Binding a mixed nonpolar and charged face on a RelE/ParE toxin

A surface that mixes nonpolar and charged side chains poses a double problem: a binder must shield the nonpolar ones from water without leaving buried charges unpaired. Our example is a largely helical site on a Bacteroidota toxin of the RelE/ParE family, part of a type II toxin-antitoxin system. All structures and binding effects here are computed, not measured, and may be mistaken.

Target sequence: MDEYRFRVDFLEEAKEFLSEQNEKTRKKILYNIWKARSINDKELFKKLQDEIWEFRTKYSGAYYRLFAFWNKEDNTDTVVIATHGLIKKTDKIPLSEIEHAEKLRKKYFNDKKKKK

Starting minibinder, 74 residues: GSLYARLSPAQRRIVFEAIGRLFGGPEDDYSPEERARRAAAMEAARRNLPEEVYEQLRSFADVFAELRAKDARR

In silico complex, binder last:
């Protein structure tokens, strides 16, 4: 569990979420994503539902999530694609957020094929 | 073994320095001096780390650069 497990790429909605956070919060979220590549820790990265996973950060009293999915079609590296983020307001992730992540996942794979 | 676990102490220090320049440092410090320090840390990483380790640091550096560019346009 000590090796680099995957690359991480960010969809535009994930980058937009990060751009909405102050510099310290962005750095903390991205640092925890960096650590999740090397450390198999459910407090950093865990499966949420179906194909959707979540990166997790607790910082300054707030709970941040970036939703993600695996791309294993690439024969060079395994990549995890961060789709979008939110600041958790309750103990439950709304189903609409999981559905949105799945929509972004489907679009990602459709765009990757480019009309095929 | 893990590729990270097989890095030498000197290589781990280079990773740590790159991480510090990418994820730490002064809030809102986009000065030419800080940019130069980040560039030097990334160049040391390019020269001294396995390609896979360097490529992942560089991918995060690119994300930070993109976010900083978005800030500058506001």
């Amino acid at each position: 569990m000590d090796e680099y497990r995957f690359r991480v790429d960010f969809l535009e909605e994930a980058k937009e979420f990060l751009s909405e956070q102050n510099e310290k919060t962005r750095k903390k979220i991205l640092y925890n994503i960096w650590k999740a590549r090397s450390i198999n820790d459910k407090e950093l990265f865990k499966k949420l539902q179906d194909e959707i996973w979540e990166f997790r950060t607790k910082y300054s009293g707030a709970y941040y999530r970036l939703f993600a999915f695996w791309n294993k079609e690439d024969n060079t590296d395994t990549v995890v694609i961060a789709t979008h983020g939110l600041i958790k307001k309750t103990d439950k992730i709304p189903l609409s957020e999981i559905e949105h992540a799945e929509k972004l996942r489907k679009k990602y794979f459709n765009d990757k094929k480019k009309k095929k | 073994g893990s590729l990270y676990a097989r890095l030498s102490p000197a290589q781990r220090r280079i990773v740590f320095e790159a991480i510090g320049r990418l994820f730490g440092g002064p809030e809102d410090d986009y000065s030419p001096e800080e940019r130069a320090r980040r560039a030097a840390a990334m160049e040391a990483a390019r020269r001294n780390l396995p390609e896979e380790v360097y490529e992942q640091l560089r991918s995060f550096a690119d994300v930070f650069a993109e976010l900083r560019a978005k800030d500058a346009r506001r």

The binder's first helix lies against target Leu30, Tyr31 and Trp34, while its third runs from target Trp34 and Arg37 toward Ser19 and Arg26. Each mutant is made from, and compared with, the best design so far, called the reference.

The first mutant combines F60V and R68L and is predicted to bind far more weakly. Binder Phe60 originally rests on target Ile33, Trp34 and Arg37, whereas binder Arg68 has no consistent partner. The mutant cannot be placed reliably. Valine may be too small to replace the ring, but the two changes cannot be separated.

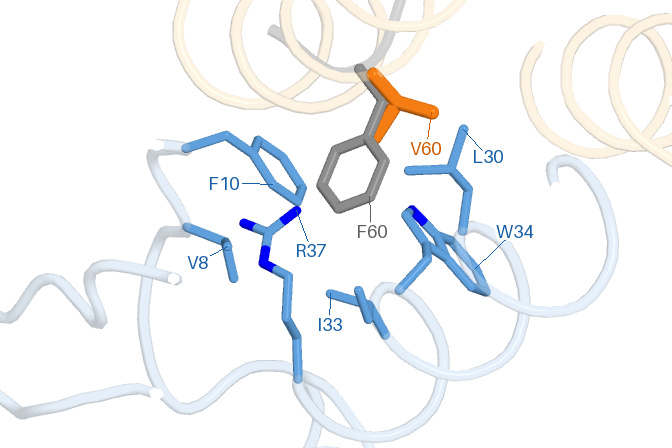
F60V, with the old side chain gray, the new one orange, and target residues including Ile33, Trp34 and Arg37 blue. Each close-up shows one of several predicted models, with close polar atoms joined by dashes; the description keeps to bonds found in a majority of the models.

With L57I, the modelled interaction gets stronger. Both isomers touch target Trp34 from the third helix, and elsewhere binder Gln56 gains contact with target Tyr4, and binder Phe64 with target Arg26. Branching closer to the backbone may help the helix settle against the target. This mutant becomes the reference.

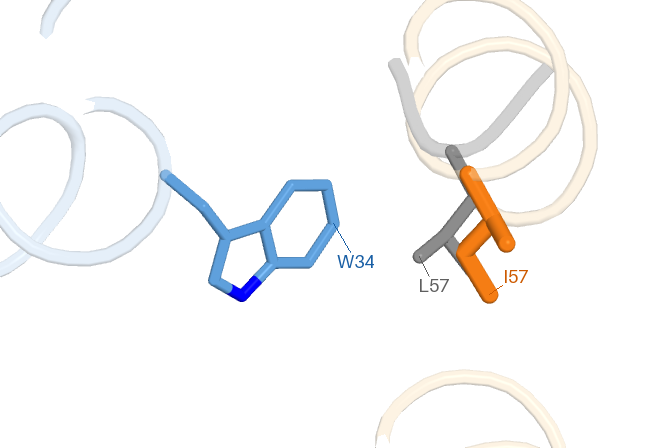
L57I beside target Trp34.

R68Q is predicted to be deleterious. In the current reference, binder Arg68 forms a salt bridge with target Glu23. Glutamine still touches that glutamate and hydrogen-bonds to target Arg26, but a neutral amide apparently does not make up for the lost positive charge. Arginine stays.

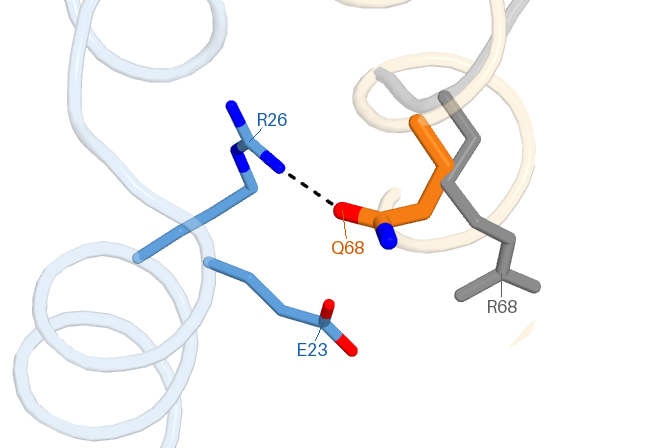
R68Q with target Glu23 and Arg26.

The Q56L mutant is predicted to bind much more weakly. Binder Gln56 lies against target Tyr4, Trp34 and Arg37 and hydrogen-bonds to the arginine. A leucine side chain cannot make that bond, which may contribute, although there is no dependable model of the mutant complex to inspect.

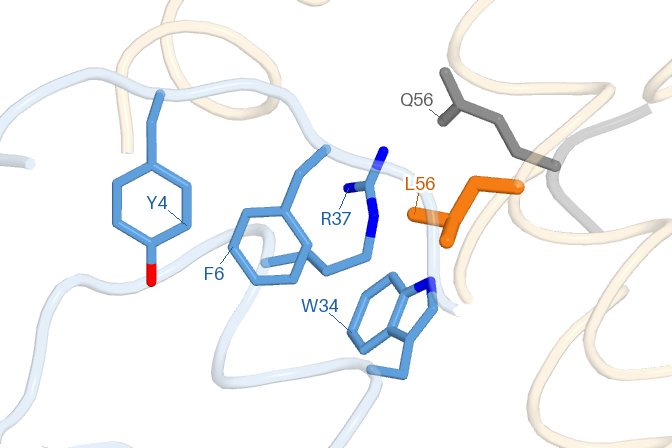
Q56L among target Tyr4, Phe6, Trp34 and Arg37.

L67Y makes the modelled interaction far weaker. Binder Leu67, on the third helix, nestles among target Lys15, Leu18, Ser19 and Arg26. With tyrosine, no convincing bound arrangement emerges. A reasonable inference is that this recess suits a compact aliphatic group better than a long, rigid ring with a hydroxyl.

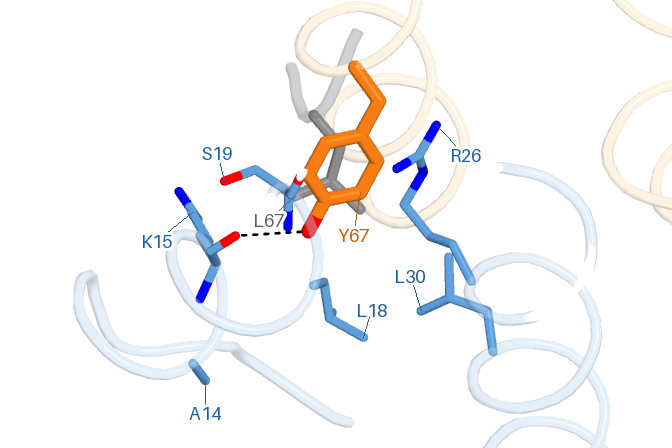
L67Y amid target Lys15, Leu18, Ser19 and Arg26.

Together, L3D and D29Q are predicted to be strongly deleterious. Both sit in binder loops: Leu3 only grazes target Asp2, and Asp29 has no lasting contact. A new carboxylate near target Asp2 could be repelled, but the mutant's placement is uncertain, and such sparse contacts hardly explain so large a loss.

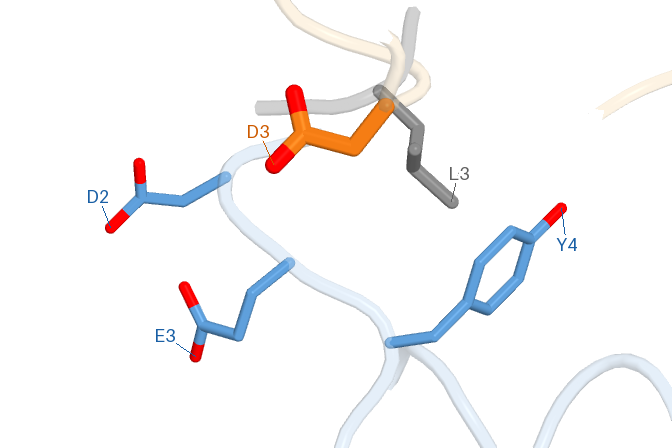
L3D, overlaid on the reference pose, near target Asp2, Glu3 and Tyr4.

For D71L, the prediction is much weaker binding. Binder Asp71, late in the third helix, forms a salt bridge with target Arg26, whereas leucine merely brushes target Ser19. The binder also shifts, its Phe23 leaving target Tyr31 and Trp34 as its Tyr4 moves onto target Trp34, Lys35 and Ile39. The charge pair may therefore help hold the whole binder in register.

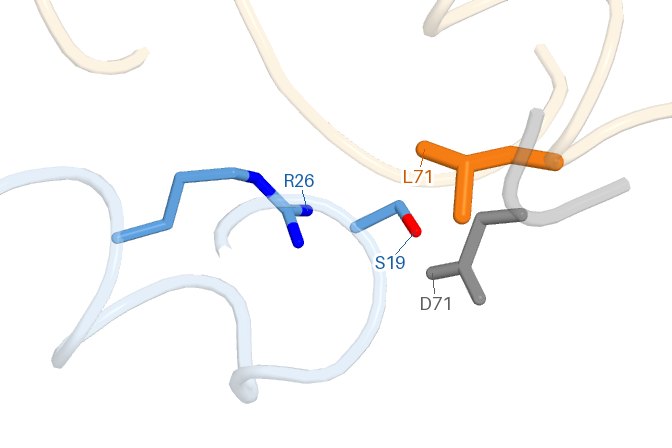
D71L with target Ser19 and Arg26.

I19V is predicted to be beneficial. This first-helix side chain loses a carbon yet still touches target Trp34. Binder Val15 gains contact with target Met1, while binder Gln56 loses its packing against target Arg37. The smaller residue may fit more comfortably, though the contacts give no clear cause. The reference now carries L57I and I19V.

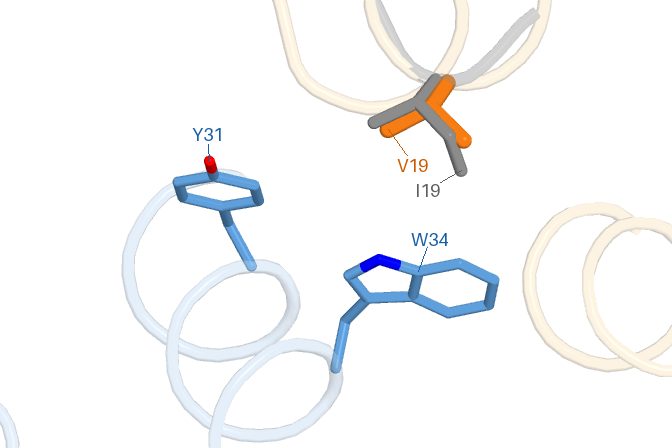
I19V next to target Tyr31 and Trp34.

R68K is predicted to be roughly neutral. The salt bridge from binder Arg68 to target Glu23 disappears, and lysine makes only glancing contact with target Arg26. Set beside R68Q, this suggests that positive charge here matters more than that particular bridge. The reference keeps arginine.

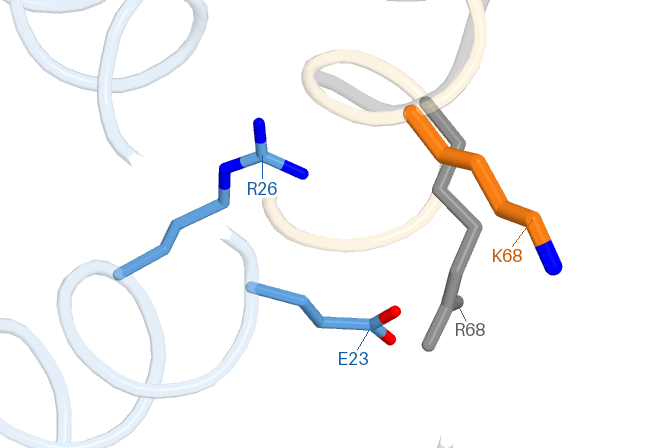
R68K near target Glu23 and Arg26.

When D71L is made in the reference that includes I19V, the modelled interaction again gets far weaker. The change removes the same salt bridge to target Arg26, and this time the binder finds no well-defined position. Agreement across both backgrounds supports a role for the carboxylate.

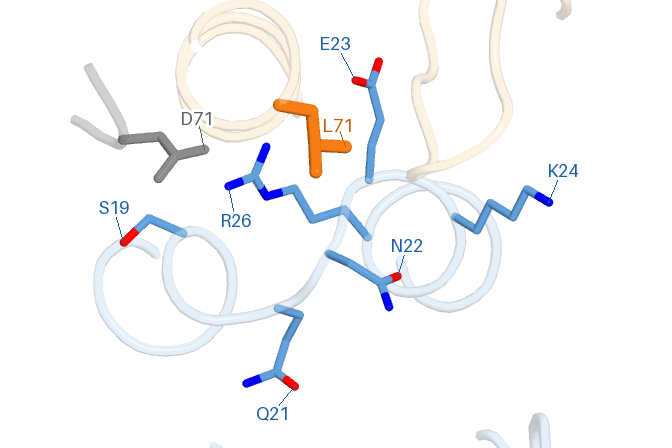
D71L, superimposed on the reference pose, with target Ser19, Glu23 and Arg26.

A mutant carrying F60R and R68W is predicted to bind far more weakly. Binder Phe60 covers target Leu30, Ile33, Trp34 and Arg37, so arginine would bring charge to a mostly nonpolar patch beside another arginine. Tryptophan, meanwhile, cannot keep the salt bridge to target Glu23. Either could be costly, and no trustworthy complex is obtained.

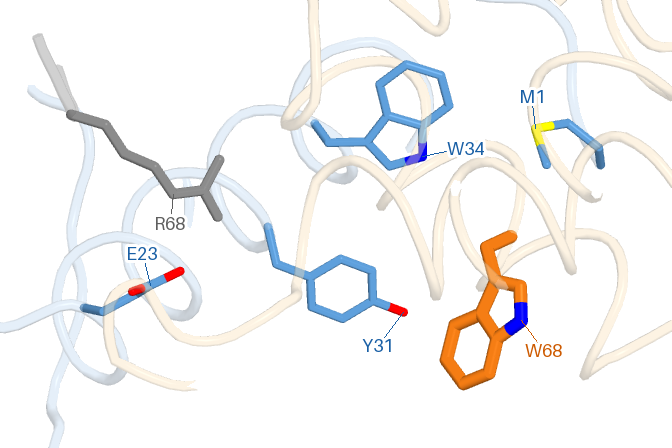
R68W, laid onto the reference pose, with target Met1, Glu23, Tyr31 and Trp34.

Pairing V19L with E27I is predicted to be highly deleterious. Binder Val19 touches target Trp34, while binder Glu27, in a loop, has no stable partner in this reference. Leucine might crowd the tryptophan, or isoleucine might disturb the loop; the mutant's binding geometry remains unresolved.

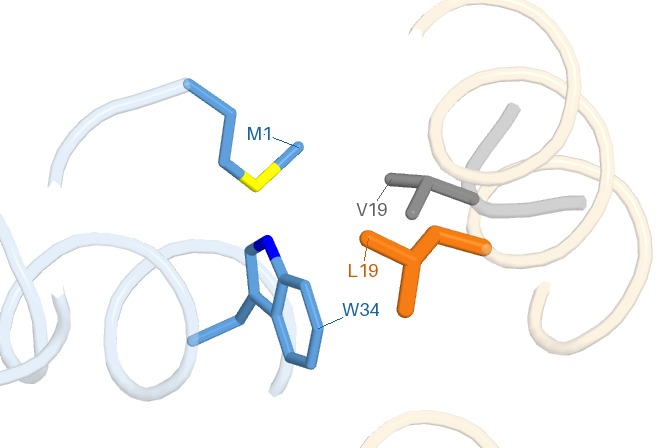
V19L, overlaid on the reference pose, near target Met1 and Trp34.

With F16Q and F64L, the design is predicted to bind more tightly. Binder position 16 makes no persistent contact before or after, and binder Leu64 meets target Lys27 and Leu30 as phenylalanine did. Elsewhere, binder Val19 reaches target Tyr31, and the backbones of binder Leu22 and Glu27 gain hydrogen bonds to target Lys27 and Glu23, respectively. Less bulk may let the loop approach, but neither change can be credited alone. Both enter the reference.

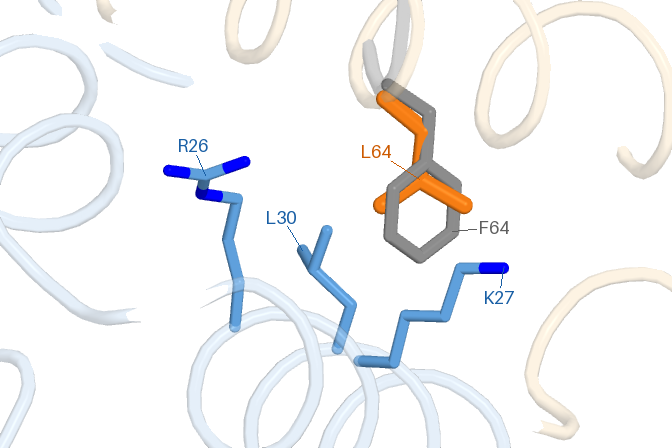
F64L beside target Arg26, Lys27 and Leu30.

The modelled interaction gets much weaker with R38D and Q56R. The first change removes a second-helix positive charge near target Lys27, which looks helpful in principle. The other trades a hydrogen bond to target Arg37 for one to target Ser38 and puts like charges side by side. Repulsion from target Arg37 is a plausible cause, though it is not isolated here.

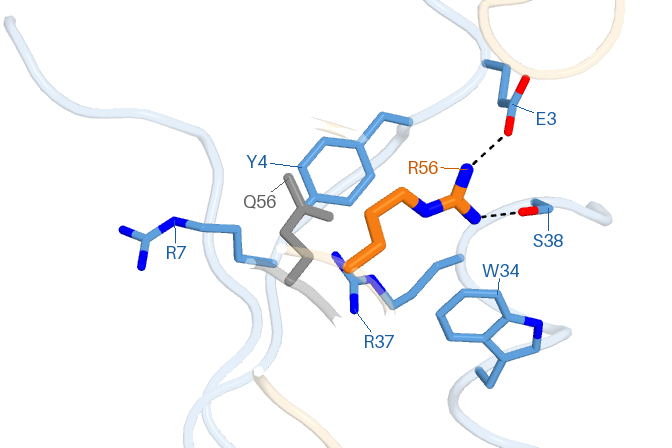
Q56R among target Tyr4, Trp34, Arg37 and Ser38.

G25S with P26D is predicted to weaken binding. In the binder loop, the Gly25 backbone hydrogen-bonds to target Lys27, and Pro26 leans on target Lys24. Serine scarcely reaches Lys27, aspartate has no regular partner, and the backbone bonds from binder Leu22 and Glu27 vanish. Glycine and proline probably support a loop shape that presents these groups to the target.

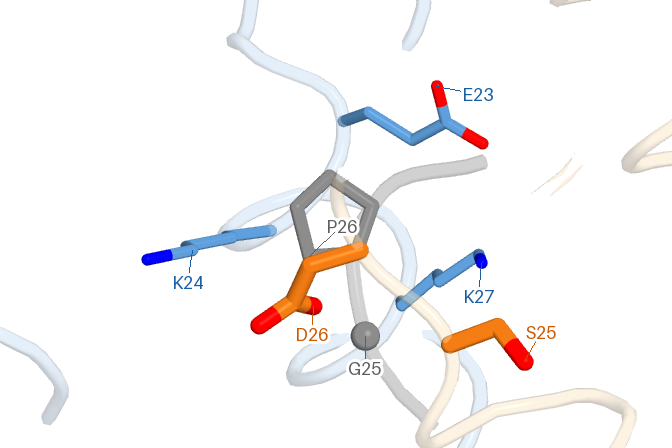
G25S and P26D with target Glu23, Lys24 and Lys27.

Q56F together with I57L is predicted to leave binding about unchanged. Phenylalanine gives up the hydrogen bond to target Arg37 but spreads across target Phe6, Arg7, Trp34, Arg37 and Ser38, while binder Leu57 still touches target Trp34. The binder shifts and loses backbone bonds to target Lys27. Broader packing may offset the polar losses, and the reference stands.

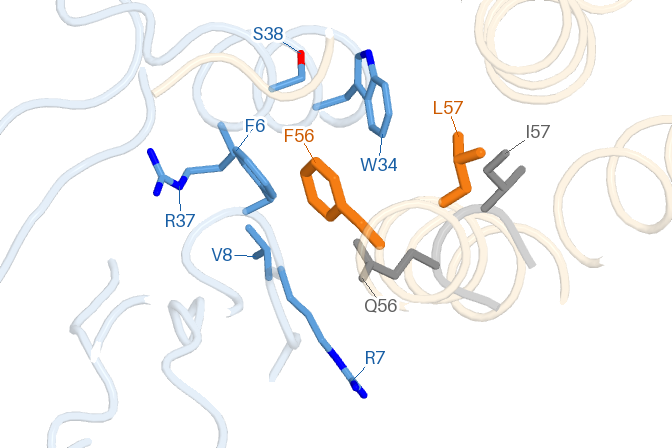
Q56F and I57L near target Phe6, Arg7, Trp34, Arg37 and Ser38.

The best design overall thus carries F16Q, I19V, L57I and F64L. It is predicted to bind far more tightly than the start, and its interface is modelled with confidence.

Final sequence: GSLYARLSPAQRRIVQEAVGRLFGGPEDDYSPEERARRAAAMEAARRNLPEEVYEQIRSFADVLAELRAKDARR

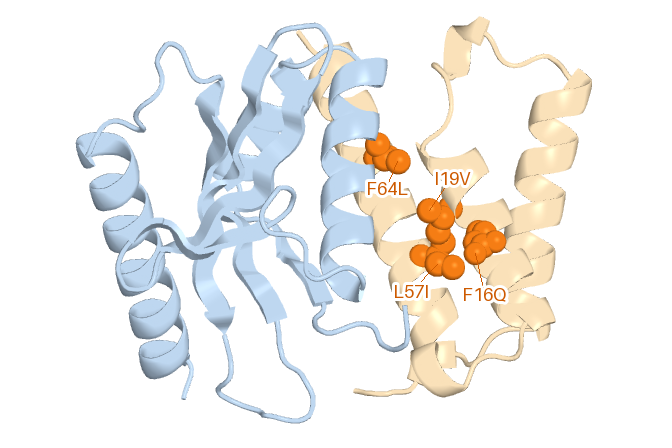
The final complex, with the target pale blue, the binder pale orange, and side chains that differ from the start as orange spheres.

For this target, the predictions favor a closely fitted nonpolar core over its Leu30, Tyr31, Ile33 and Trp34. The binder supplies aromatic rings at positions 23 and 60 and compact aliphatic groups in Val19, Ile57 and Leu64, with Leu67 filling the neighboring recess. Around that core, they favor a carboxylate at binder position 71 facing target Arg26, a positive residue at 68, and a Gly25-Pro26 loop that offers backbone groups to target Lys27. Binder position 56 suits glutamine, which hydrogen-bonds to target Arg37, although phenylalanine is tolerated alongside I57L.

The single changes that the predictions disfavor in the binder are leucine at 56 or 71, tyrosine at 67 and glutamine at 68. With less certainty, because the evidence comes from paired changes, they also argue against replacing Phe60, altering the glycine-proline pair, or placing arginine beside target Arg37.